# Designing an antibody against a Comamonadaceae helix-turn-helix transcriptional regulator

The target is a helix-turn-helix transcriptional regulator from Comamonadaceae, or possibly one domain of it: MSQIQNDLKKLRTKMSQSEISRITGVSQPKLSRWESGRIPDGADDALKISALARSTFPELTKEAAHG

The starting antibody Fv, numbered sequentially along each chain, is: VH: EVQLVQSGAEVKKPGASVKVSCKASGFIVTHHLIHWVRQRPGQGLEWIGWIHALFDKTMFDPKFQGKARITVDASISTAYLELSRLRSDDTAVYYCSRDALEYWGQGTLVTVSS VL: AVVMTQTPLSLPVTLGQPASISCKSSQSLLDSHGYTHLNWFQQRPGQSPKRLIYLASNRFSGVPDRFSGSGSGTDFTLKISRVEAEDLGVYYCWQNSVSPYTFGQGTKLEIK

Modelled complex:
Amino acid sequence: MSQIQNDLKKLRTKMSQSEISRITGVSQPKLSRWESGRIPDGADDALKISALARSTFPELTKEAAHG
Amino acid sequence: EVQLVQSGAEVKKPGASVKVSCKASGFIVTHHLIHWVRQRPGQGLEWIGWIHALFDKTMFDPKFQGKARITVDASISTAYLELSRLRSDDTAVYYCSRDALEYWGQGTLVTVSS
Amino acid sequence: AVVMTQTPLSLPVTLGQPASISCKSSQSLLDSHGYTHLNWFQQRPGQSPKRLIYLASNRFSGVPDRFSGSGSGTDFTLKISRVEAEDLGVYYCWQNSVSPYTFGQGTKLEIK
């Protein structure tokens, strides 16, 4: 499961898909494809999901600590 | 520990405005949804809207659109609800809450009377 | 807006007995990926609301296991297996699936 799919799964414990779309500006059709496991083709949009996930669940930031 | 501490009770006349504060501690206020919810005397809960300050986004129940304004001052970790053109039926306890309403402030009574 | 209808509005109980509260939505809250953003809150007299249940059936951290949520689509239930004195107060369902987010009217749990 990709990091984006995992981030979305965590966010969906608190937010509807439409709410995530409203906050990030990522379209619901794109979010649906990503939740179904299709690889994102928009790097900027993927970064918005990552930022929202890490702001909402600070523990996810520790997983990215590779030097 | 997550806490939301609200400003004290307010008494206002019809037509006035009020600004209620909600000071956050134990988390970064800009990184979460902050909601406002009201409870009129003897009645149930009503959702007003939310802000996500990091993304600079808001959403409101249409009945509060143009009446309510939600802002955040990150430098003092505080969210605000401003209500304009107050009427007597705006008399209520106003709560702030985080994310999916997981943590709540203690409430702020706003009384609107002539 | 999605209308949330709770029944009953007042529920007299005997301590130690079960209680059951219904919440019905005017449209389905189930999305295409199986999420149902239906929540239950408890408000004790003179206190702020406290979240009990999220995603229809998951207990929030620190909530006793005597509380359980169930339901799908439009019909949701909160159950208390054995009512304790600290459980008295008003219970609300809330949906955050469809904006504007809406509460049920509340169910007051009180001693017979």

All structures here are predictions, and every outcome reflects a computed interface score that no experiment has confirmed.

## The CDR-H1, CDR-H2 and CDR-L1 loops

With the starting design as the reference, what does heavy-chain L33Y do in CDR-H1?

Result: The design scores below the reference. The leucine rests against target E19 and I23, and tyrosine keeps both while also reaching M15. However, heavy-chain W50, H52 and F55 lose their contacts with target R22, L52 and T24, respectively. The larger ring may gain its own contact by unsettling its neighbours.

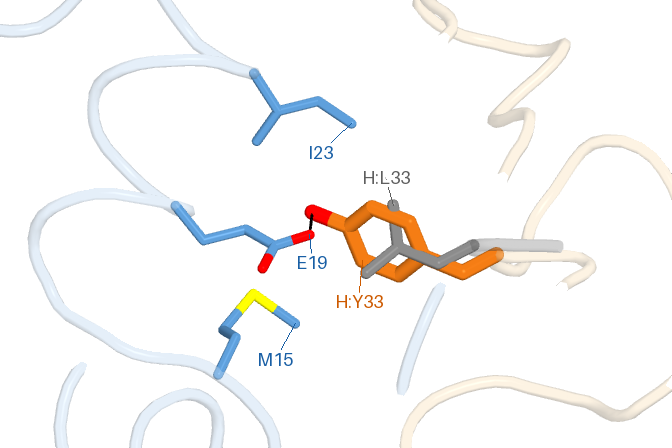
Heavy-chain L33Y with target M15, E19 and I23, showing the old side chain in gray, the new one in orange and target residues in blue. Each close-up shows one of several predicted models, with close polar atoms joined by dashes; the text counts only contacts that most of the models share.

How does heavy-chain K57W, in CDR-H2, compare?

Result: The swap is predicted to be severely damaging. The lysine lies against target I23 and hydrogen-bonds to the backbone of R22. With tryptophan, the complex cannot be placed reliably, so there are no new contacts to read. A rigid ring system may be a poor substitute for a slender chain with a mobile hydrogen-bond donor.

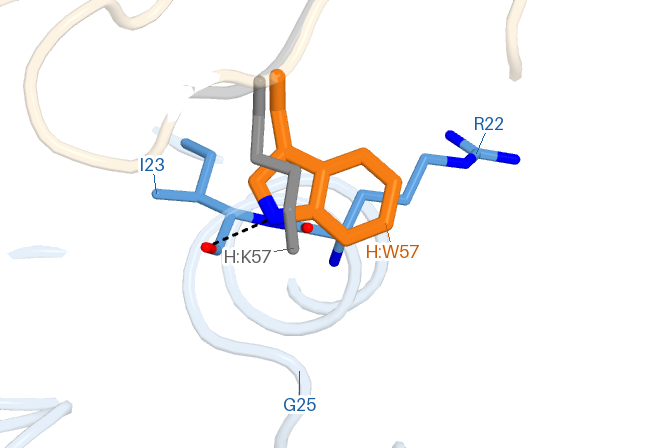
Heavy-chain K57W with target R22, I23 and G25.

What follows from light-chain Y35N in CDR-L1?

Result: This design is far inferior by the score. The tyrosine sits against target R12, and aromatic faces are good partners for arginine's flat, charged group. Asparagine offers much less surface, which could explain the drop, although the prediction gives no dependable arrangement to inspect.

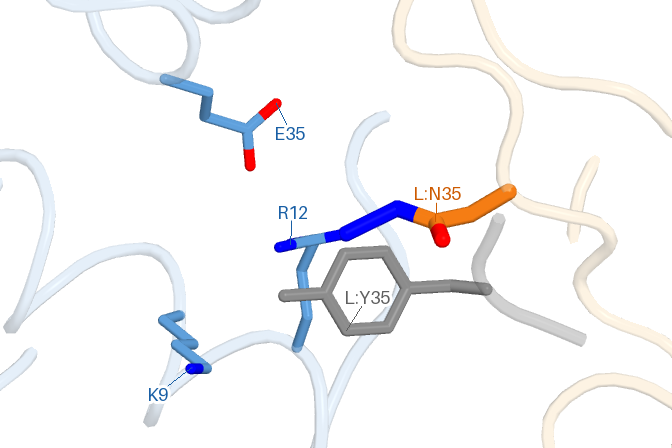
Light-chain Y35N with target K9, R12 and E35.

Back in CDR-H1, what is the effect of heavy-chain H31S?

Result: The swap is predicted to be tolerated, scoring about level with the reference, which stays unchanged. Both histidine and serine touch target S55 and make a backbone hydrogen bond to it. That bond needs no particular side chain, so the ring appears dispensable.

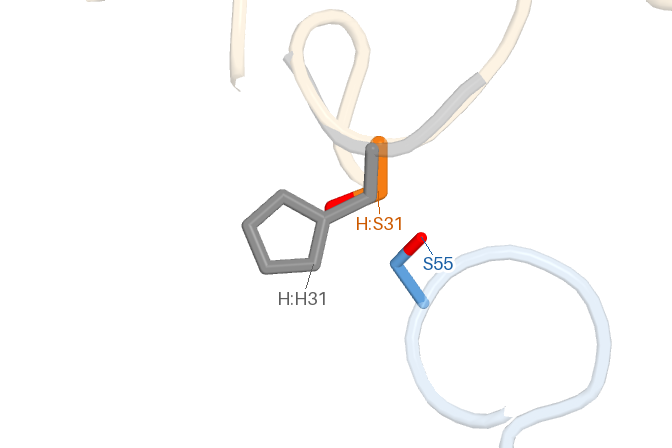
Heavy-chain H31S with target S55.

How does light-chain H37S fare in CDR-L1?

Result: The change is computed to be roughly neutral and is not carried forward. The histidine touches target R12, M15 and S16 and hydrogen-bonds to the backbones of R12 and M15, whereas serine only grazes R12 and S16.

Elsewhere, light-chain D31 and S32 reach target Q17, and heavy-chain A100 gains a backbone hydrogen bond with target K14. Heavy-chain H31 loses its bond to target S55, while heavy-chain F55 and E102 ease away from target T24 and K14. These gains and losses may cancel.

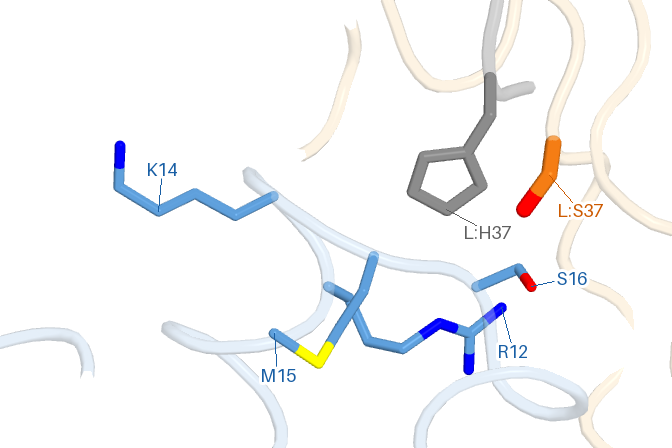
Light-chain H37S with target R12, K14, M15 and S16.

What happens with heavy-chain F55E in CDR-H2?

Result: The design scores far below the reference. The phenylalanine covers a largely nonpolar patch formed by target I23, T24, A51 and L52. The glutamate variant has no trustworthy modelled position, but pressing a charge against such a surface would be expected to cost hydration with little return.

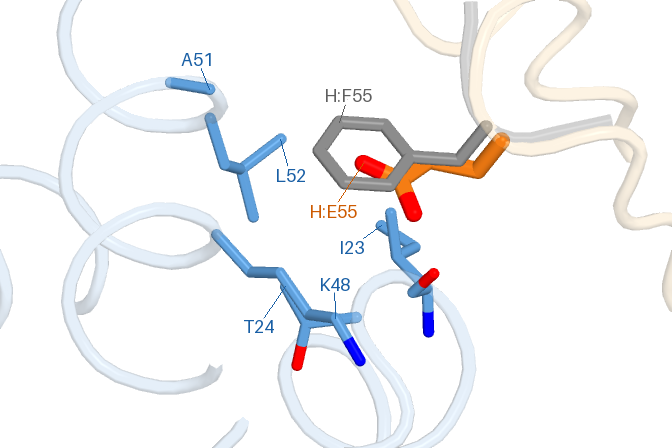
Heavy-chain F55E, laid onto the earlier design's pose, with target I23, T24, K48, A51 and L52.

Where does light-chain Y35K leave the design?

Result: It is computed to be strongly unfavorable. The ring that meets target R12 gives way to a flexible, positively charged chain, and the placement of the complex becomes uncertain. Losing the flat surface is a plausible cause, perhaps compounded by repulsion from the arginine.

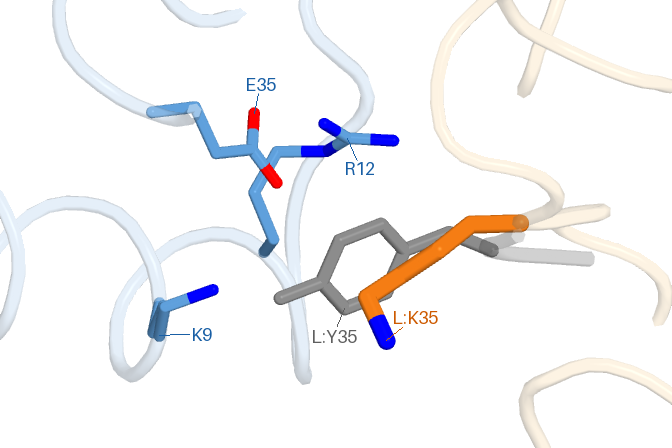
Light-chain Y35K with target K9, R12 and E35.

And what of heavy-chain F55D?

Result: This swap is predicted to be severely damaging. Like glutamate, aspartate yields no reliable complex. Both acids remove the ring from the patch around target I23 and L52, which suggests a need for nonpolar bulk, although these designs cannot separate the lost ring from the added charge.

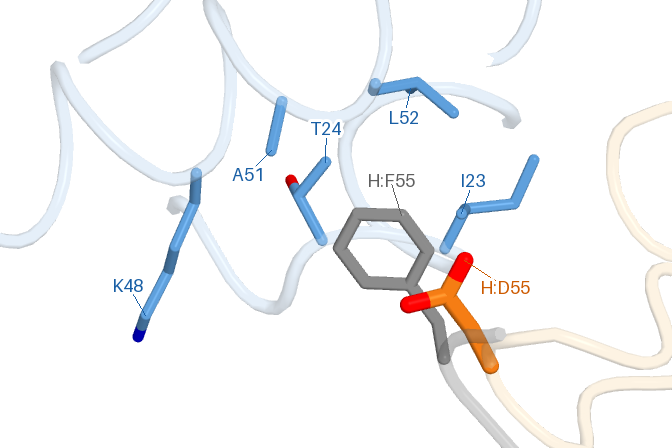
Heavy-chain F55D with target I23, T24, K48, A51 and L52.

## Around target R12 and its neighbours

What does light-chain H37Y do?

Result: The swap is predicted to be advantageous, and this design becomes the reference. Tyrosine keeps the histidine's contacts with target R12, M15 and S16, including the hydrogen bonds to the target backbone, and adds a bond to the R12 side chain. Light-chain H33 loses its bond to the backbone of target S32.

Since serine at light-chain position 37 is about neutral, the histidine seems to offer little net benefit. Tyrosine's longer reach and hydroxyl may make better use of the site.

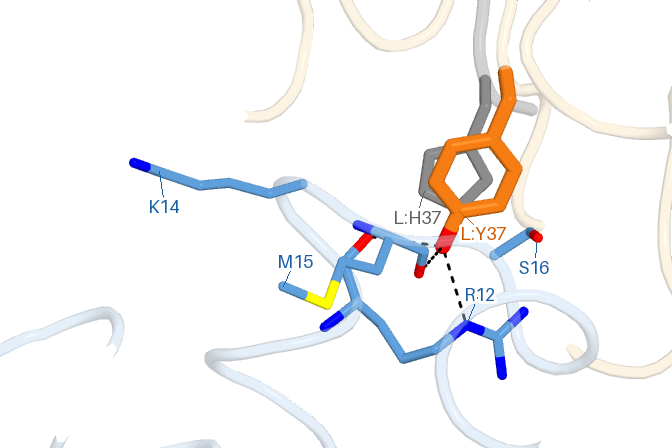
Light-chain H37Y with target R12, K14, M15 and S16.

With H37Y in place, how does light-chain Y35R compare?

Result: It scores far below the new reference. Arginine still lies against target R12, as the tyrosine does, while heavy-chain E102 loses close contact with target K14. That small shift hardly explains so large a drop. As with lysine, a positive charge beside R12 may add to the cost of removing the ring.

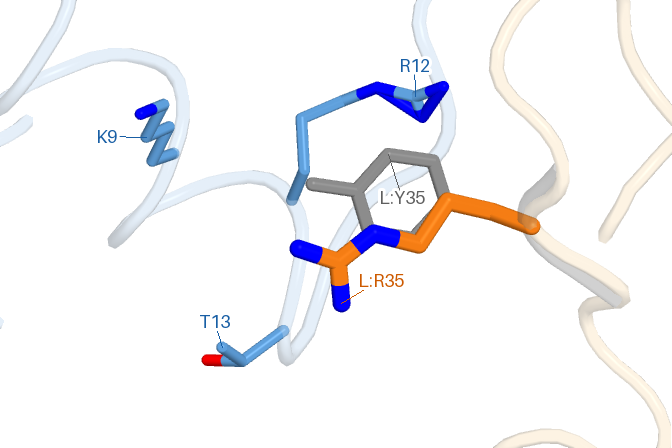
Light-chain Y35R with target K9, R12 and T13.

In CDR-H3, what comes of heavy-chain D99N?

Result: The swap is computed to be highly unfavorable. The aspartate forms a salt bridge with target K14, but asparagine, similar in size and uncharged, scarcely reaches it. Heavy-chain E102 also loosens against K14, and heavy-chain H31 and W50 lose their hydrogen bonds to target S55 and E19. Light-chain H33 regains its bond to the target S32 backbone, evidently too little to compensate. The negative charge appears to anchor this region.

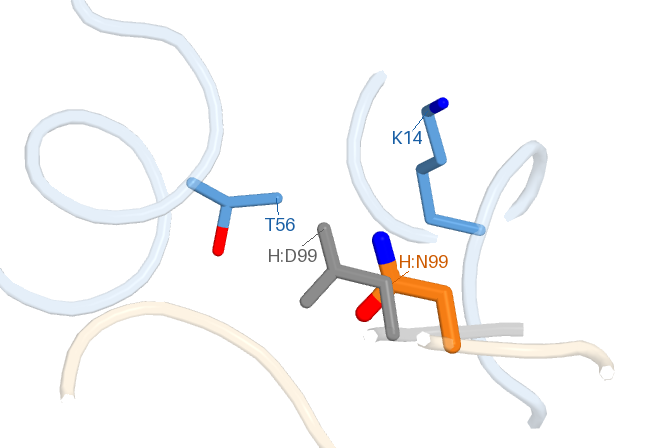
Heavy-chain D99N with target K14 and T56.

What is the effect of light-chain H33N in CDR-L1?

Result: The design is inferior by the score. The histidine rests against target S32 and E35 and hydrogen-bonds to S36, while asparagine makes only a hydrogen bond to E35. Heavy-chain W50 and E102 also fit less closely against target E19 and K14. A new polar bond does not seem to replace the ring's broader fit along this helix.

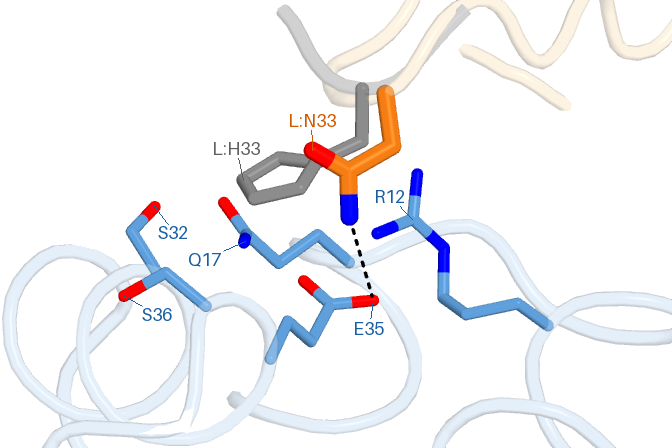
Light-chain H33N with target R12, Q17, S32, E35 and S36.

How does light-chain Y35H fare?

Result: It scores below the reference. Histidine preserves the contact with target R12 and even adds a hydrogen bond, though heavy-chain E102 again loosens against target K14. The local contacts do not account for the decline. Tyrosine's larger face may simply suit the arginine better.

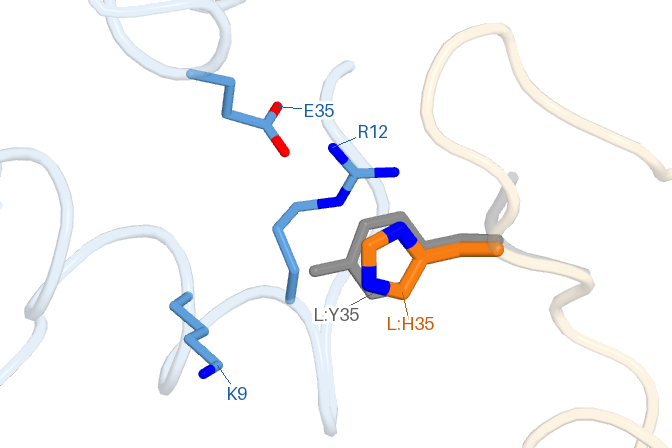
Light-chain Y35H with target K9, R12 and E35.

## The light-chain loops and CDR-H2

In CDR-L3, what does light-chain N96Y do?

Result: This design is far superior by the score and becomes the reference, carrying light-chain H37Y+N96Y. The asparagine, which hydrogen-bonds to the target K14 backbone in the starting design, only skims K14 and S16 in the H37Y design. Tyrosine settles against target M15 and S16, apparently filling underused space.

New hydrogen bonds also link heavy-chain A100, light-chain H33 and light-chain Y37 to the backbones of target K14, S32 and Q17, respectively. Heavy-chain H31 loses its bond to target S55, and heavy-chain L33 and F55 lose touch with target E19 and T24. The gain may therefore reflect a resettling of the whole interface as well as the ring itself.

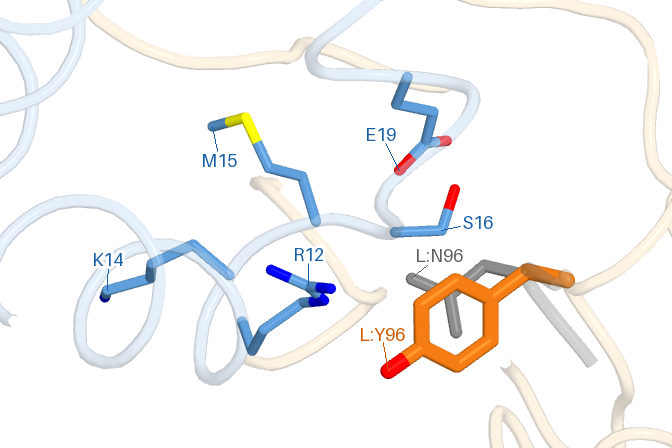
Light-chain N96Y with target R12, K14, M15, S16 and E19.

Added to that pair, how does light-chain L55M in CDR-L2 perform?

Result: The swap is computed to be unfavorable. In the current reference, the leucine makes only glancing contact with target R12 and T13. Methionine fits more closely against T13, and light-chain Y96 gains a backbone hydrogen bond to target S16. These changes leave the decline unexplained, and show that extra contact need not improve a design.

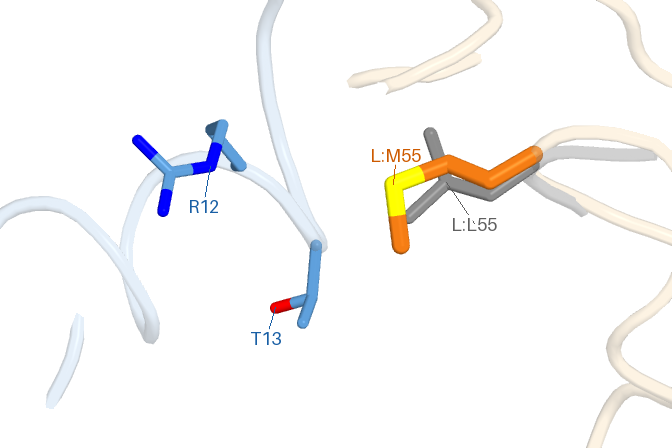
Light-chain L55M with target R12 and T13.

What happens with light-chain Y35G?

Result: The design is inferior to the reference by the score. With no side chain, glycine keeps almost none of the tyrosine's contact with target R12. Light-chain Y37 also stops resting against R12, and light-chain H33 loses its hydrogen bond to target S36, although light-chain Y96 gains a backbone bond to target S16.

The tyrosine may thus support its loop neighbours too. Glycine costs less than asparagine, lysine or arginine does, but the references differ, so that comparison is loose.

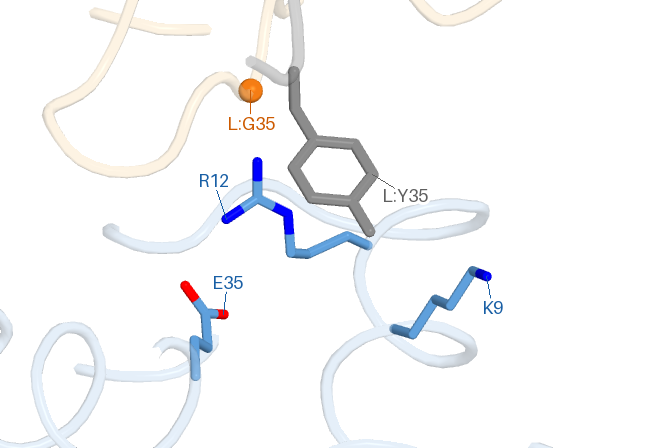
Light-chain Y35G with target K9, R12 and E35.

Returning to CDR-H2, what follows from heavy-chain K57F?

Result: The swap is predicted to be severely damaging. Here the lysine touches target I23 without its earlier hydrogen bond to R22, yet phenylalanine, like tryptophan, leaves the complex without a credible placement. Loss of that bond therefore cannot explain both outcomes. The position may need lysine's flexibility or charge, or may lack room for a ring.

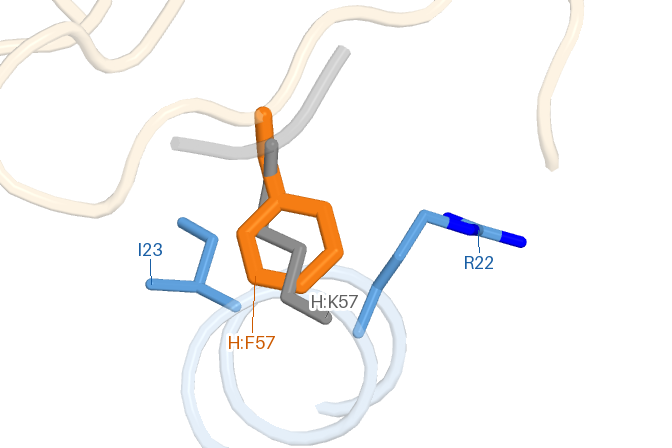
Heavy-chain K57F with target R22 and I23.

How does light-chain H33K compare?

Result: It scores far below the reference. The histidine touches target S32 and E35 and hydrogen-bonds to S36 and the S32 backbone. Lysine retains only the E35 contact and forms no salt bridge, despite the opposite charges. Heavy-chain E102 loosens against target K14, while light-chain Y96 gains a backbone bond to target S16. Together with asparagine, this suggests that histidine's shape and hydrogen bonding matter more than pairing with E35.

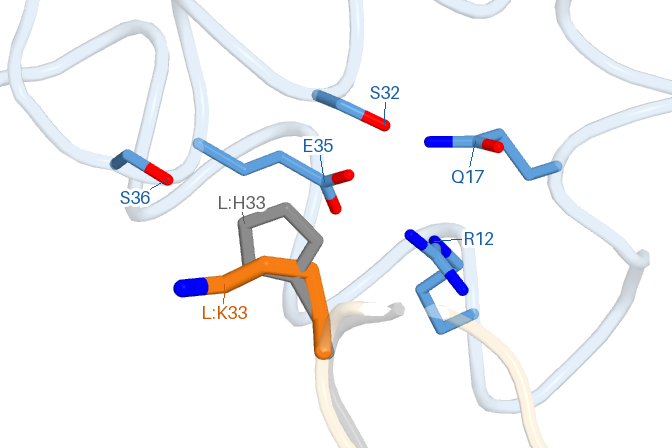
Light-chain H33K with target R12, Q17, S32, E35 and S36.

## What this target wants from a binder

The best design overall carries light-chain H37Y+N96Y, scores far above the start and has a confidently predicted interface: VH: EVQLVQSGAEVKKPGASVKVSCKASGFIVTHHLIHWVRQRPGQGLEWIGWIHALFDKTMFDPKFQGKARITVDASISTAYLELSRLRSDDTAVYYCSRDALEYWGQGTLVTVSS VL: AVVMTQTPLSLPVTLGQPASISCKSSQSLLDSHGYTYLNWFQQRPGQSPKRLIYLASNRFSGVPDRFSGSGSGTDFTLKISRVEAEDLGVYYCWQYSVSPYTFGQGTKLEIK

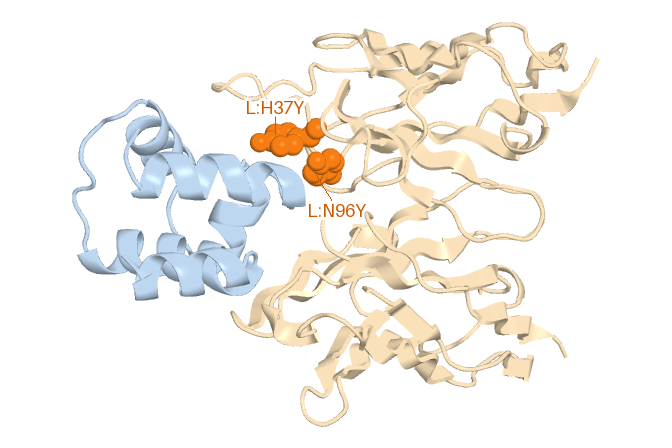
The final complex, with the target in pale blue, the binder in pale orange and the side chains changed by light-chain H37Y+N96Y as orange spheres.

The predictions favor tyrosines along the target stretch from R12 to Q17. Light-chain Y35 lies against R12, light-chain Y37 hydrogen-bonds to R12 and the Q17 backbone, and light-chain Y96 covers M15 and S16. Nearby, target S32, E35 and S36 are best served by histidine at light-chain position 33, among the residues tried.

For target K14, the predictions favor an acid at heavy-chain position 99, whose salt bridge is joined by one from heavy-chain E102. The patch of target I23, A51 and L52 appears to want a nonpolar ring like heavy-chain F55, with leucine at heavy-chain 33 and lysine at heavy-chain 57 flanking I23. Heavy-chain W50 and light-chain Y101 hydrogen-bond to target E19, and light-chain D31 pairs with target R12, though no swap tests them. Heavy-chain position 31 can accept a small serine.

The predictions argue against acids at heavy-chain 55, aromatic rings at heavy-chain 57, tyrosine at heavy-chain 33 and removing the charge at heavy-chain 99. They also disfavor methionine at light-chain 55, lysine or asparagine at light-chain 33, and every tested replacement of light-chain Y35, with lysine, arginine and asparagine the most costly.